# Side-chain substitutions in an antibody Fv directed at a pentapeptide repeat protein

The target was a pentapeptide repeat-containing protein from Oscillatoriales, possibly a single domain of it: MPSYKEHIVAASELLQRYAAGERKFEQAYLSGANLQGAVLHGIDLEESILTGANLKGADLRGADLSWVDLSQADLSGADLRGACLTRADLNQTNLSRANLLKADLSLTDLSSTNLSEATMPDGKLHQS

The starting design was an antibody Fv: VH: QVQLVQSGAEVKKPGASVKVSCKASGYNFTIYYIHWVRQAPGQGLEWMGWINTDSGKTNYTQMFQGRVTMTRDTSISTAYMEVSRLRSDDTAVYYCARSRLNRLKLHRMDVWGKGTTVTVSS VL: QSALTQPPSASGSPGQSVTISCTGTSSDIGYLFLVSWYQQHPGKAPKLMIYEVSRRPSGVPDRFSGSKSGNTASLTVSGLQAEDEADYYCSSYADDETVVFGGGTKLTVL

Backbone model:
Amino acid sequence: MPSYKEHIVAASELLQRYAAGERKFEQAYLSGANLQGAVLHGIDLEESILTGANLKGADLRGADLSWVDLSQADLSGADLRGACLTRADLNQTNLSRANLLKADLSLTDLSSTNLSEATMPDGKLHQS
Amino acid sequence: QVQLVQSGAEVKKPGASVKVSCKASGYNFTIYYIHWVRQAPGQGLEWMGWINTDSGKTNYTQMFQGRVTMTRDTSISTAYMEVSRLRSDDTAVYYCARSRLNRLKLHRMDVWGKGTTVTVSS
Amino acid sequence: QSALTQPPSASGSPGQSVTISCTGTSSDIGYLFLVSWYQQHPGKAPKLMIYEVSRRPSGVPDRFSGSKSGNTASLTVSGLQAEDEADYYCSSYADDETVVFGGGTKLTVL
Repeated sequence: MPSYKEHIVAASELLQRYAAGERKFEQAYLSGANLQGAVLHGIDLEESILTGANLKGADLRGADLSWVDLSQADLSGADLRGACLTRADLNQTNLSRANLLKADLSLTDLSSTNLSEATMPDGKLHQS
Repeated sequence: QVQLVQSGAEVKKPGASVKVSCKASGYNFTIYYIHWVRQAPGQGLEWMGWINTDSGKTNYTQMFQGRVTMTRDTSISTAYMEVSRLRSDDTAVYYCARSRLNRLKLHRMDVWGKGTTVTVSS
Repeated sequence: QSALTQPPSASGSPGQSVTISCTGTSSDIGYLFLVSWYQQHPGKAPKLMIYEVSRRPSGVPDRFSGSKSGNTASLTVSGLQAEDEADYYCSSYADDETVVFGGGTKLTVL
């Protein structure tokens, strides 16, 4: 595990280290990062800040996104199958057309989240 | 509506203890820290500590070492802060405030109680 | 003493802009990239005005803006109005998971 004081602060560094096989990126600061279409399946981003990040179409299958701040992020069309989003902040998050099949959304507030045409954890298509 | 409702003003003698309550409503209590922040007359904001309402874990500023206890009761969405061995310089308004459970957001206190005035006089 | 240094006072006339600085003085302060700003009127609780350096909560007018350069964060209040007269505090977290407030700046509208 990286030390508590060492945070990833750039999308390019994250992607380079992920490509090298690293998966543990807890408490990263990636606010506003451009991660469109990124291949990040199985990544551990627990407790990270991704406020306003661009994650359109990203592959986040099986990712640990528990406690993550995804407020105002764009995850439209992202693949989140089996991802852990327990207690994530999804305020004003765009999850339209996202695939959330078997994702864990426990203890999230979805009242301001865009879920238009998302596949929900139970496999049903979300209306609105 | 999201709010934090604090208990009423207290007047105490030096050496006594005070316990202030902070009742949360309108949101999921267990996904937020509760912080306690005090403000002596004419002074700035002084952070005292937080409690993780999910786990019950606490973190106190060194200045209150051994004198402060923060607890919560999740069944009634209420946090408590107790200061023992009160001194006259503990006279202050004591606020509770919430921040989302994410250690990078500790200082993002988006909802505050109205404060509880504690007066310590000899 | 605070590890976040603010000027004790600032002033401006109605319609002008005022900038309040917040400078980190310790490498143990968390990331100034995450600075929050609070407004406090007399007798009232603080109100969160800015988070993550420059983001505004819903309901905060866009004449309140934040920025940073190097080890200094700034709160700018443009189009100054009488009701902006208040105390302003910056805040960050420290590496030991504690919270730090700046000493506060009293903003006077002339």

The site was made up of target loops and ran from the N-terminal residues, through Tyr29, Glu47, Ile49, Trp67 and Asp69, to Arg87, Asp89 and Leu107. CDR-H3 lay across its acidic middle, with the VL loops around Tyr29, Ser31 and Thr51. Binder residues carry the prefix VH or VL and are numbered sequentially along each chain; unprefixed residues belong to the target.

All structures and binding effects described here came from a model, and none was measured in an experiment. Each step was made on, and compared with, the best design so far, called the template.

## The VL framework and the CDR-H3 arginines

Step 1 put glutamate in place of VL Tyr51 and gave a poorer predicted binder. This framework tyrosine had formed a hydrogen bond with Gln72. The variant could not be placed reliably on the target, so its contacts were unknown. Glutamate is shorter and charged, and may have been unable to make the same bond. The starting design remained the template.

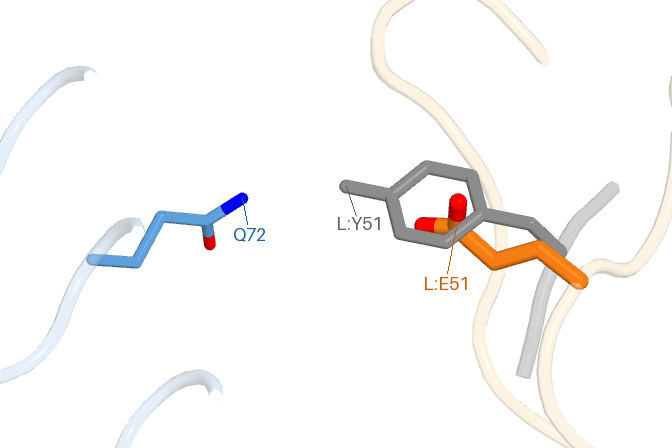
Glutamate in place of VL Tyr51, near target Gln72, with the old side chain in gray, the new one in orange and target residues in blue. The close-ups each come from a single predicted structure, whose polar contacts are dashed; the description keeps to bonds found in a majority of the models.

Step 2 combined glutamate in place of VH Arg100, serine in place of VH Arg103 and tyrosine in place of VH Arg108. The set was predicted to destabilize the complex severely and was discarded. The arginines had formed salt bridges with Asp89, Glu47 and Asp69, respectively, and VH Arg100 had also hydrogen-bonded to the backbone of Arg87 and Ala88. No dependable binding geometry emerged. Stripping positive charge from a loop facing acidic residues was the likely cause, although the individual effects could not be separated.

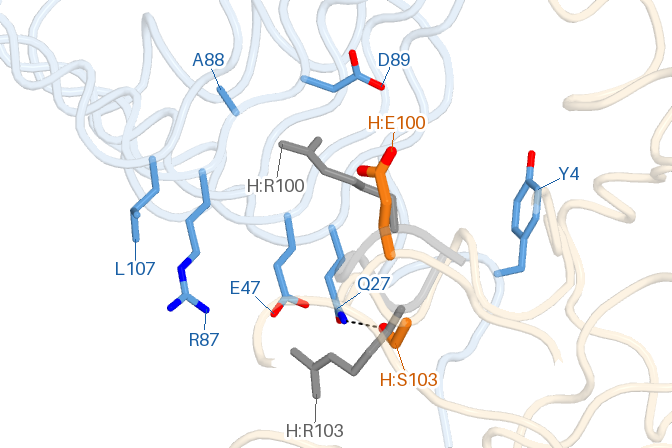
Serine in place of VH Arg103 and glutamate in place of VH Arg100, with target residues including Glu47, Arg87 and Asp89.

## The CDR1 loops and the Ile49–Asp69 patch

In step 3, aspartate in place of VL Tyr31, with glycine in place of both VL Phe33 and VL Leu34, was predicted to weaken binding. The phenylalanine and leucine had rested against Tyr29, and the phenylalanine backbone had hydrogen-bonded to it. Afterwards VL Gly33 only grazed that ring, VL Gly34 had no lasting contact, and the bond from VL Tyr51 to Gln72 was gone. Neither residue at VL position 31 engaged the target consistently. Lost nonpolar cover over Tyr29, or a more flexible loop, could have accounted for the result. The template was unchanged.

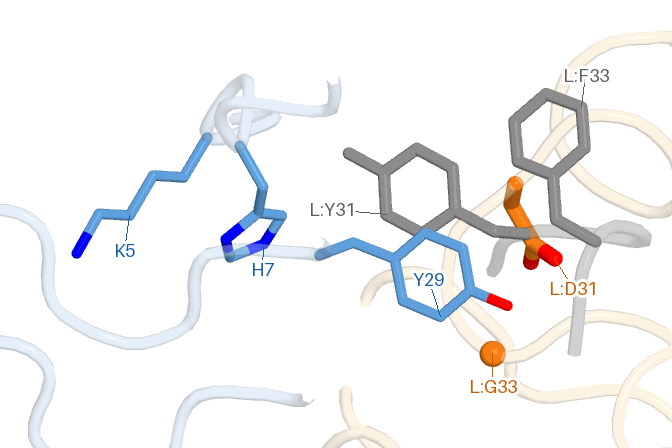
Aspartate in place of VL Tyr31 and glycine in place of VL Phe33, with target Lys5, His7 and Tyr29.

Step 4 introduced isoleucine in place of VH Thr30, arginine in place of VH Lys105 and valine in place of VL Ile29. This variant was a better predicted binder and became the template. VH Ile30 brushed Leu107, where threonine had made no persistent contact. VH Arg105 kept the lysine's packing against Ile49 and Asp69 and its salt bridges with Asp69 and Asp89, while VL position 29 still had no regular partner on the target. Arginine's broad guanidinium group may have bridged the aspartates more effectively, but the gain could be assigned only to the whole set.

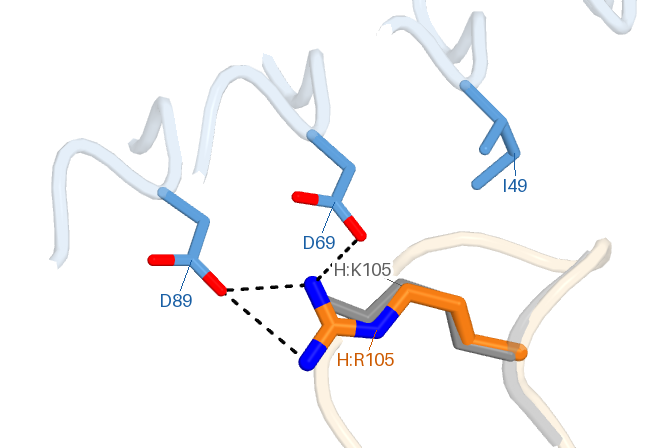
Arginine in place of VH Lys105, with target Ile49, Asp69 and Asp89.

Isoleucine in place of VL Phe33, in step 5, was predicted to be neutral and was not adopted. In this template the phenylalanine lay against Tyr4, His7, Ile8 and Tyr29, whereas isoleucine met only Tyr29. The contacts with the target's N-terminal segment therefore seemed to add little, and an aliphatic side chain appeared sufficient.

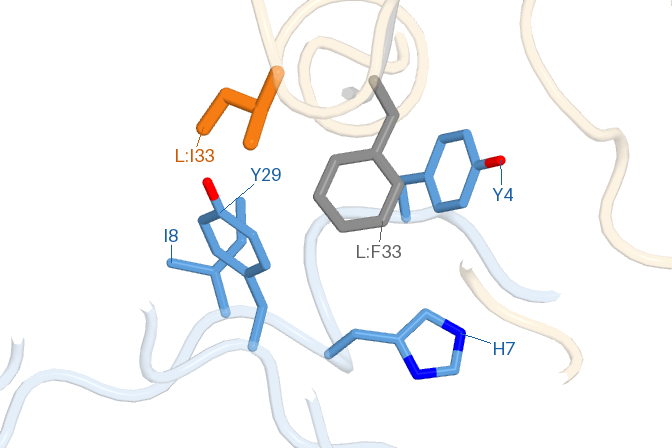
Isoleucine in place of VL Phe33, with target Tyr4, His7, Ile8 and Tyr29.

## CDR-L2, CDR-H2 and the center of the site

With tryptophan in place of VL Glu52, the design in step 6 was far less likely to bind, by the model, and the template was retained. The glutamate had hydrogen-bonded to Ser31 and Thr51, despite lying near the like charge of Asp69. The variant's position on the target was uncertain. A bulky indole cannot accept hydrogen bonds as a carboxylate does, which suggested that these polar contacts mattered.

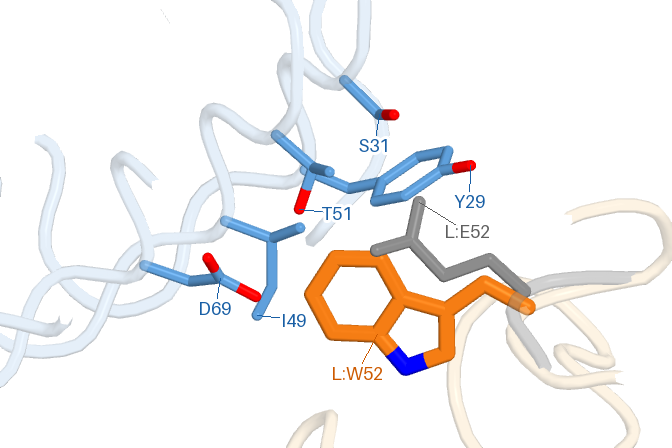
Tryptophan in place of VL Glu52, laid onto the template's pose, with target Tyr29, Ser31, Ile49, Thr51 and Asp69.

Step 7 placed alanine in place of VH Ile30, serine in place of VH Asp54 and lysine in place of VH Arg105. Together they were predicted to be strongly deleterious and were dropped. The original residues had supplied a light contact with Leu107, a salt bridge with Arg87, and salt bridges with Asp69 and Asp89, respectively. The model did not settle on a complex. Because lysine had made the same contacts as arginine in the starting design, losing the Arg87 bridge was a plausible but unproven explanation.

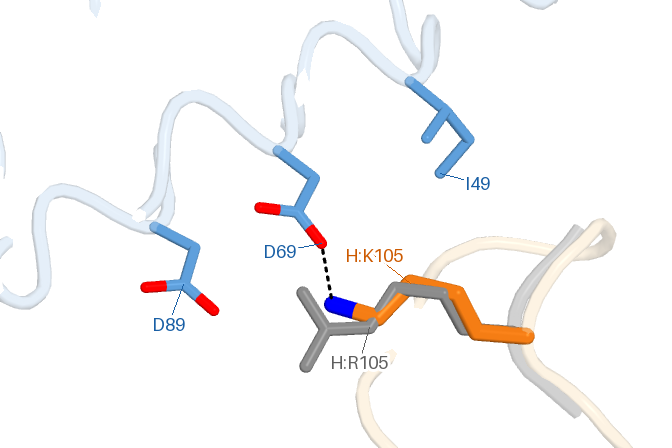
Lysine in place of VH Arg105, with target Ile49, Asp69 and Asp89.

Step 8 tested methionine in place of VH Asp54, histidine in place of VH Asn102 and tryptophan in place of VL Asp95. The result was a much poorer predicted binder and was set aside. VH Asp54 had paired with Arg87, and VH Asn102 had packed against Glu47 while hydrogen-bonding to the backbone of Glu47 and Trp67. VL Asp95 had made no sustained contact. Either VH substitution could have disrupted a polar anchor, but without a trustworthy structure or separate variants the cause stayed open.

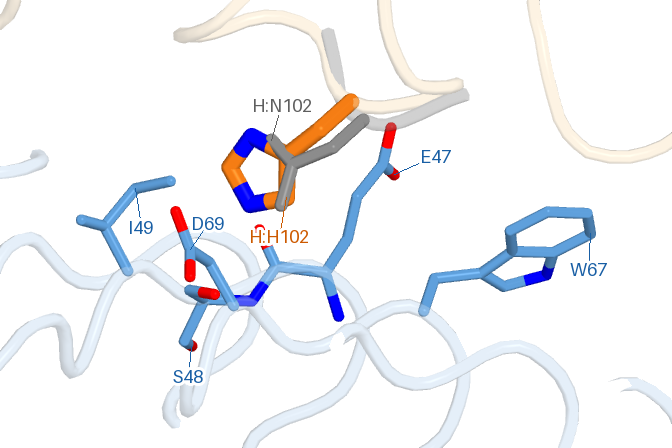
Histidine in place of VH Asn102, laid onto the template's pose, with target Glu47, Ser48, Ile49, Trp67 and Asp69.

Asparagine in place of VH Arg100, alone in step 9, was predicted to weaken binding greatly, so the arginine stayed. In this template it lay against Asp89 and hydrogen-bonded to the backbone of Arg87 and Ala88. The variant had no well-defined binding mode. Asparagine can donate hydrogen bonds, but probably lacked the reach and charge to serve here.

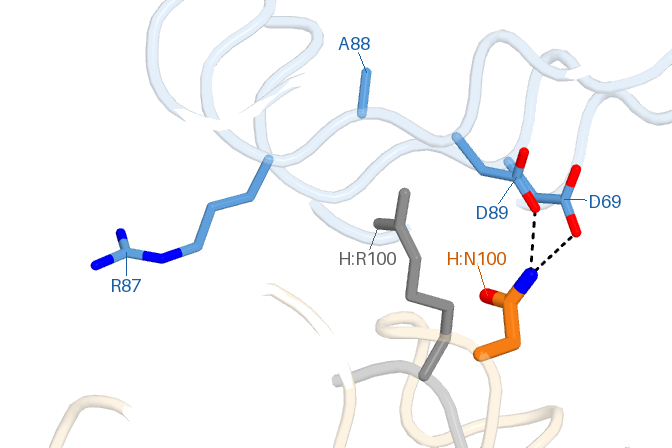
Asparagine in place of VH Arg100, with target Asp69, Arg87, Ala88 and Asp89.

In step 10, tyrosine in place of VH Asn102 was predicted to destabilize the complex substantially and was rejected. No reliable placement was found. The asparagine's bonds to the backbone of Glu47 and Trp67 presumably required a compact polar group at a set distance, which an aromatic ring would not provide. The same reasoning fitted the histidine in step 8.

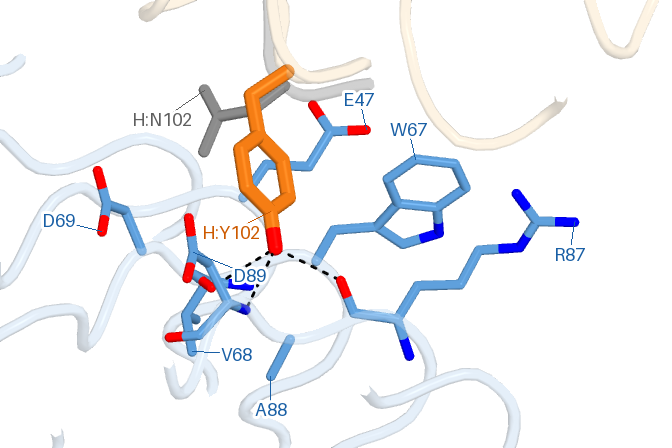
Tyrosine in place of VH Asn102, with target residues including Glu47, Trp67 and Asp69.

## The Leu107 edge, Glu47 and the Ser31–Thr51 patch

Step 11, threonine in place of VH Asn28, was predicted to be beneficial, and the variant became the template. Both side chains made only glancing contact with Leu107, so the contacts did not explain the gain.

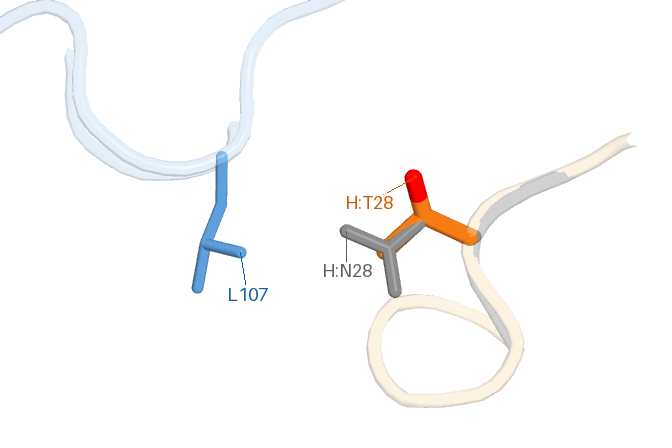
Threonine in place of VH Asn28, with target Leu107.

Glycine in place of VH Arg103 made the step 12 design much less likely to bind, by the model, and was not kept. The arginine had engaged Glu47 through packing, a salt bridge and a hydrogen bond from its own backbone. Glycine maintained none of these. Removing the charged side chain may thus also have loosened the main chain at this part of the loop.

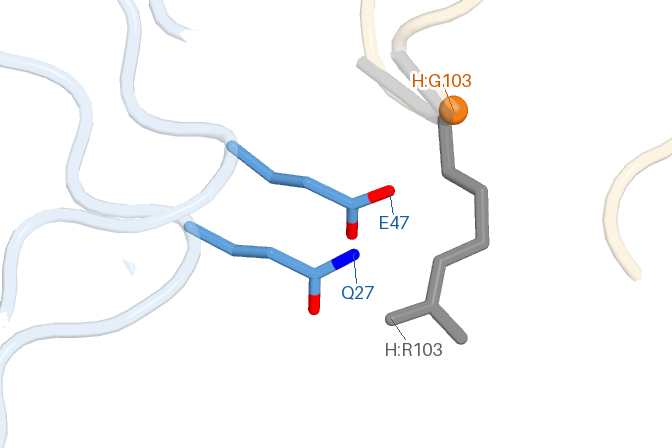
Glycine in place of VH Arg103, with target Gln27 and Glu47.

Step 13 put leucine in place of VL Glu52 and yielded a far poorer predicted binder, leaving the template as it was. Leucine packed against Ile49 and Thr51, but the hydrogen bonds to Ser31 and Thr51 were lost and the Fv shifted on the target. Neither the new packing nor relief of the like charge near Asp69 compensated. Together with step 6, this pointed to a need for hydrogen bonding, since bulk alone could not easily explain both results.

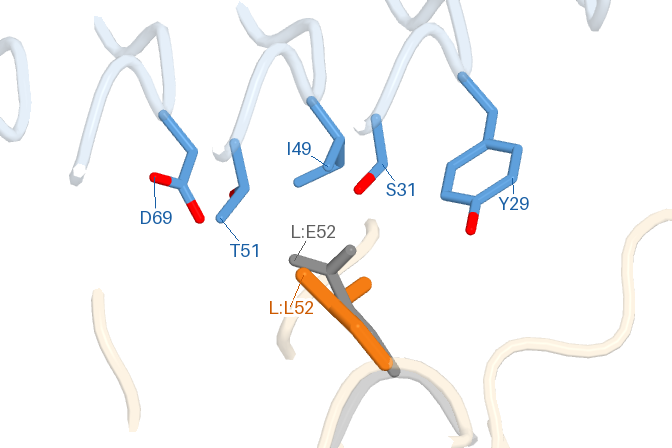
Leucine in place of VL Glu52, with target Tyr29, Ser31, Ile49, Thr51 and Asp69.

In step 14, threonine in place of VL Ser26 and leucine in place of both VL Glu52 and VL Arg55 were predicted to be highly deleterious and were not carried forward. VL Arg55 had hydrogen-bonded to Ser31 and the backbone of Thr51 and had packed against Thr51, while VL Ser26 had no stable target contact. The complex could not be modelled with confidence. Leucine at VL position 52 had already caused a large predicted loss alone, so the roles of the other substitutions were unresolved.

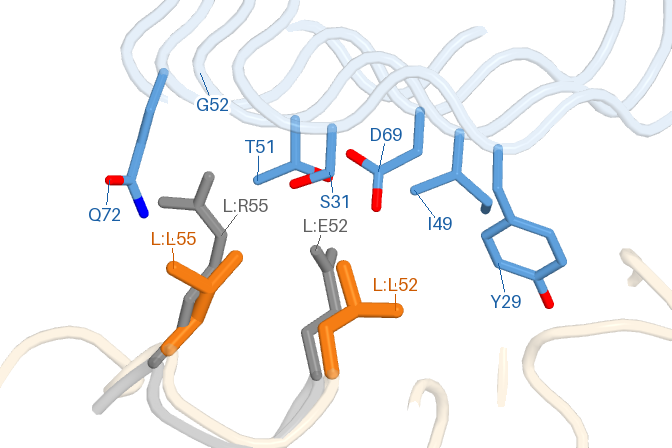
Leucine in place of VL Glu52 and VL Arg55, with target residues including Ser31, Thr51 and Asp69.

## CDR-L3 and the Asp69–Asp89 pair

Arginine in place of VL Tyr93, in step 15, was predicted to strengthen binding and gave a new template. Both residues made only marginal contact with His7. Elsewhere, VH Asn102 gained a hydrogen bond to the backbone of Ser48. The effect may therefore have been indirect, through the seating of CDR-H3, but the local contacts did not account for it.

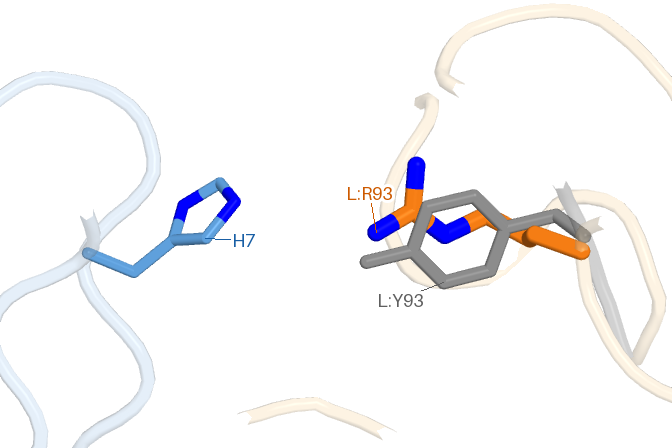
Arginine in place of VL Tyr93, with target His7.

Step 16 combined threonine in place of VH Ile30, tryptophan in place of VH Arg100 and alanine in place of VH Arg105. The variant was less likely to bind, by the model, and was not adopted. VH Thr30 gave up packing against Leu107 and only skimmed Trp67, and VH Ala105 lost the contacts with Ile49, Asp69 and Asp89. VH Trp100 spread across Trp67, Val68, Asp69, Ala88 and Asp89, but lacked the arginine's salt bridge with Asp89 and backbone bond to Arg87. The predicted loss was smaller than with asparagine in step 9, so broad packing may have partly replaced the polar contacts.

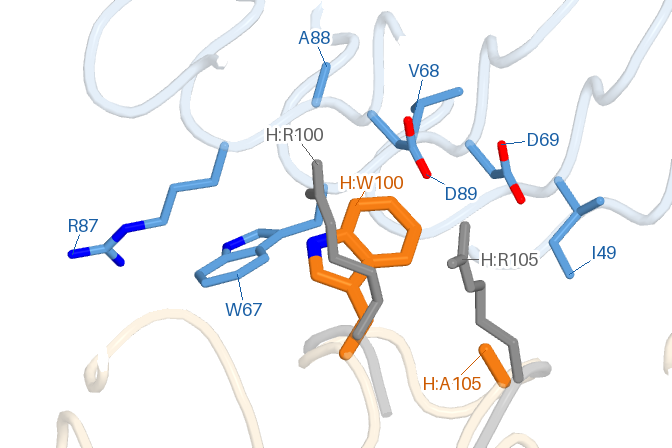
Tryptophan in place of VH Arg100 and alanine in place of VH Arg105, with target residues including Ile49, Trp67, Asp69 and Asp89.

## The resulting design and the preferences of the site

The best design overall came from step 15. It carried VH Thr28, VH Ile30, VH Arg105, VL Val29 and VL Arg93, had a confidently modelled interface, and was a far better predicted binder than the starting design.

Its sequence was: VH: QVQLVQSGAEVKKPGASVKVSCKASGYTFIIYYIHWVRQAPGQGLEWMGWINTDSGKTNYTQMFQGRVTMTRDTSISTAYMEVSRLRSDDTAVYYCARSRLNRLRLHRMDVWGKGTTVTVSS VL: QSALTQPPSASGSPGQSVTISCTGTSSDVGYLFLVSWYQQHPGKAPKLMIYEVSRRPSGVPDRFSGSKSGNTASLTVSGLQAEDEADYYCSSRADDETVVFGGGTKLTVL

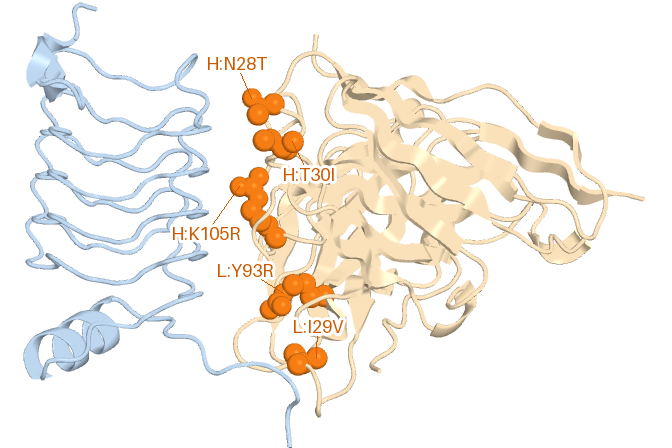
The whole final complex, with the target in pale blue, the binder in pale orange and the side chains that differ from the start as orange spheres.

The predictions favored a positively charged CDR-H3 over the target's acidic residues, with VH Arg103 at Glu47, VH Arg100 at Asp89, and compact, polar VH Asn102 bonded to the target backbone between them. They also favored hydrogen-bonding residues on the VL side, namely VL Glu52 at Ser31 and Thr51 and VL Tyr51 at Gln72. VH Asp54, VH Arg105, VH Arg108 and VL Arg55 made further salt bridges or hydrogen bonds, but were tested only in combinations. Nonpolar contact came from VH Leu101 at Trp67 and VH Leu104 at Ile49, neither of which was varied, and from CDR-L1 at Tyr29, where VL position 33 accepted phenylalanine or isoleucine.

The predictions disfavored shortening or neutralizing the CDR-H3 arginines, placing a large ring at VH position 102, making VL position 52 hydrophobic, and paring CDR-L1 down to glycines. They favored keeping the polar core intact while exploring conservative or peripheral substitutions around it.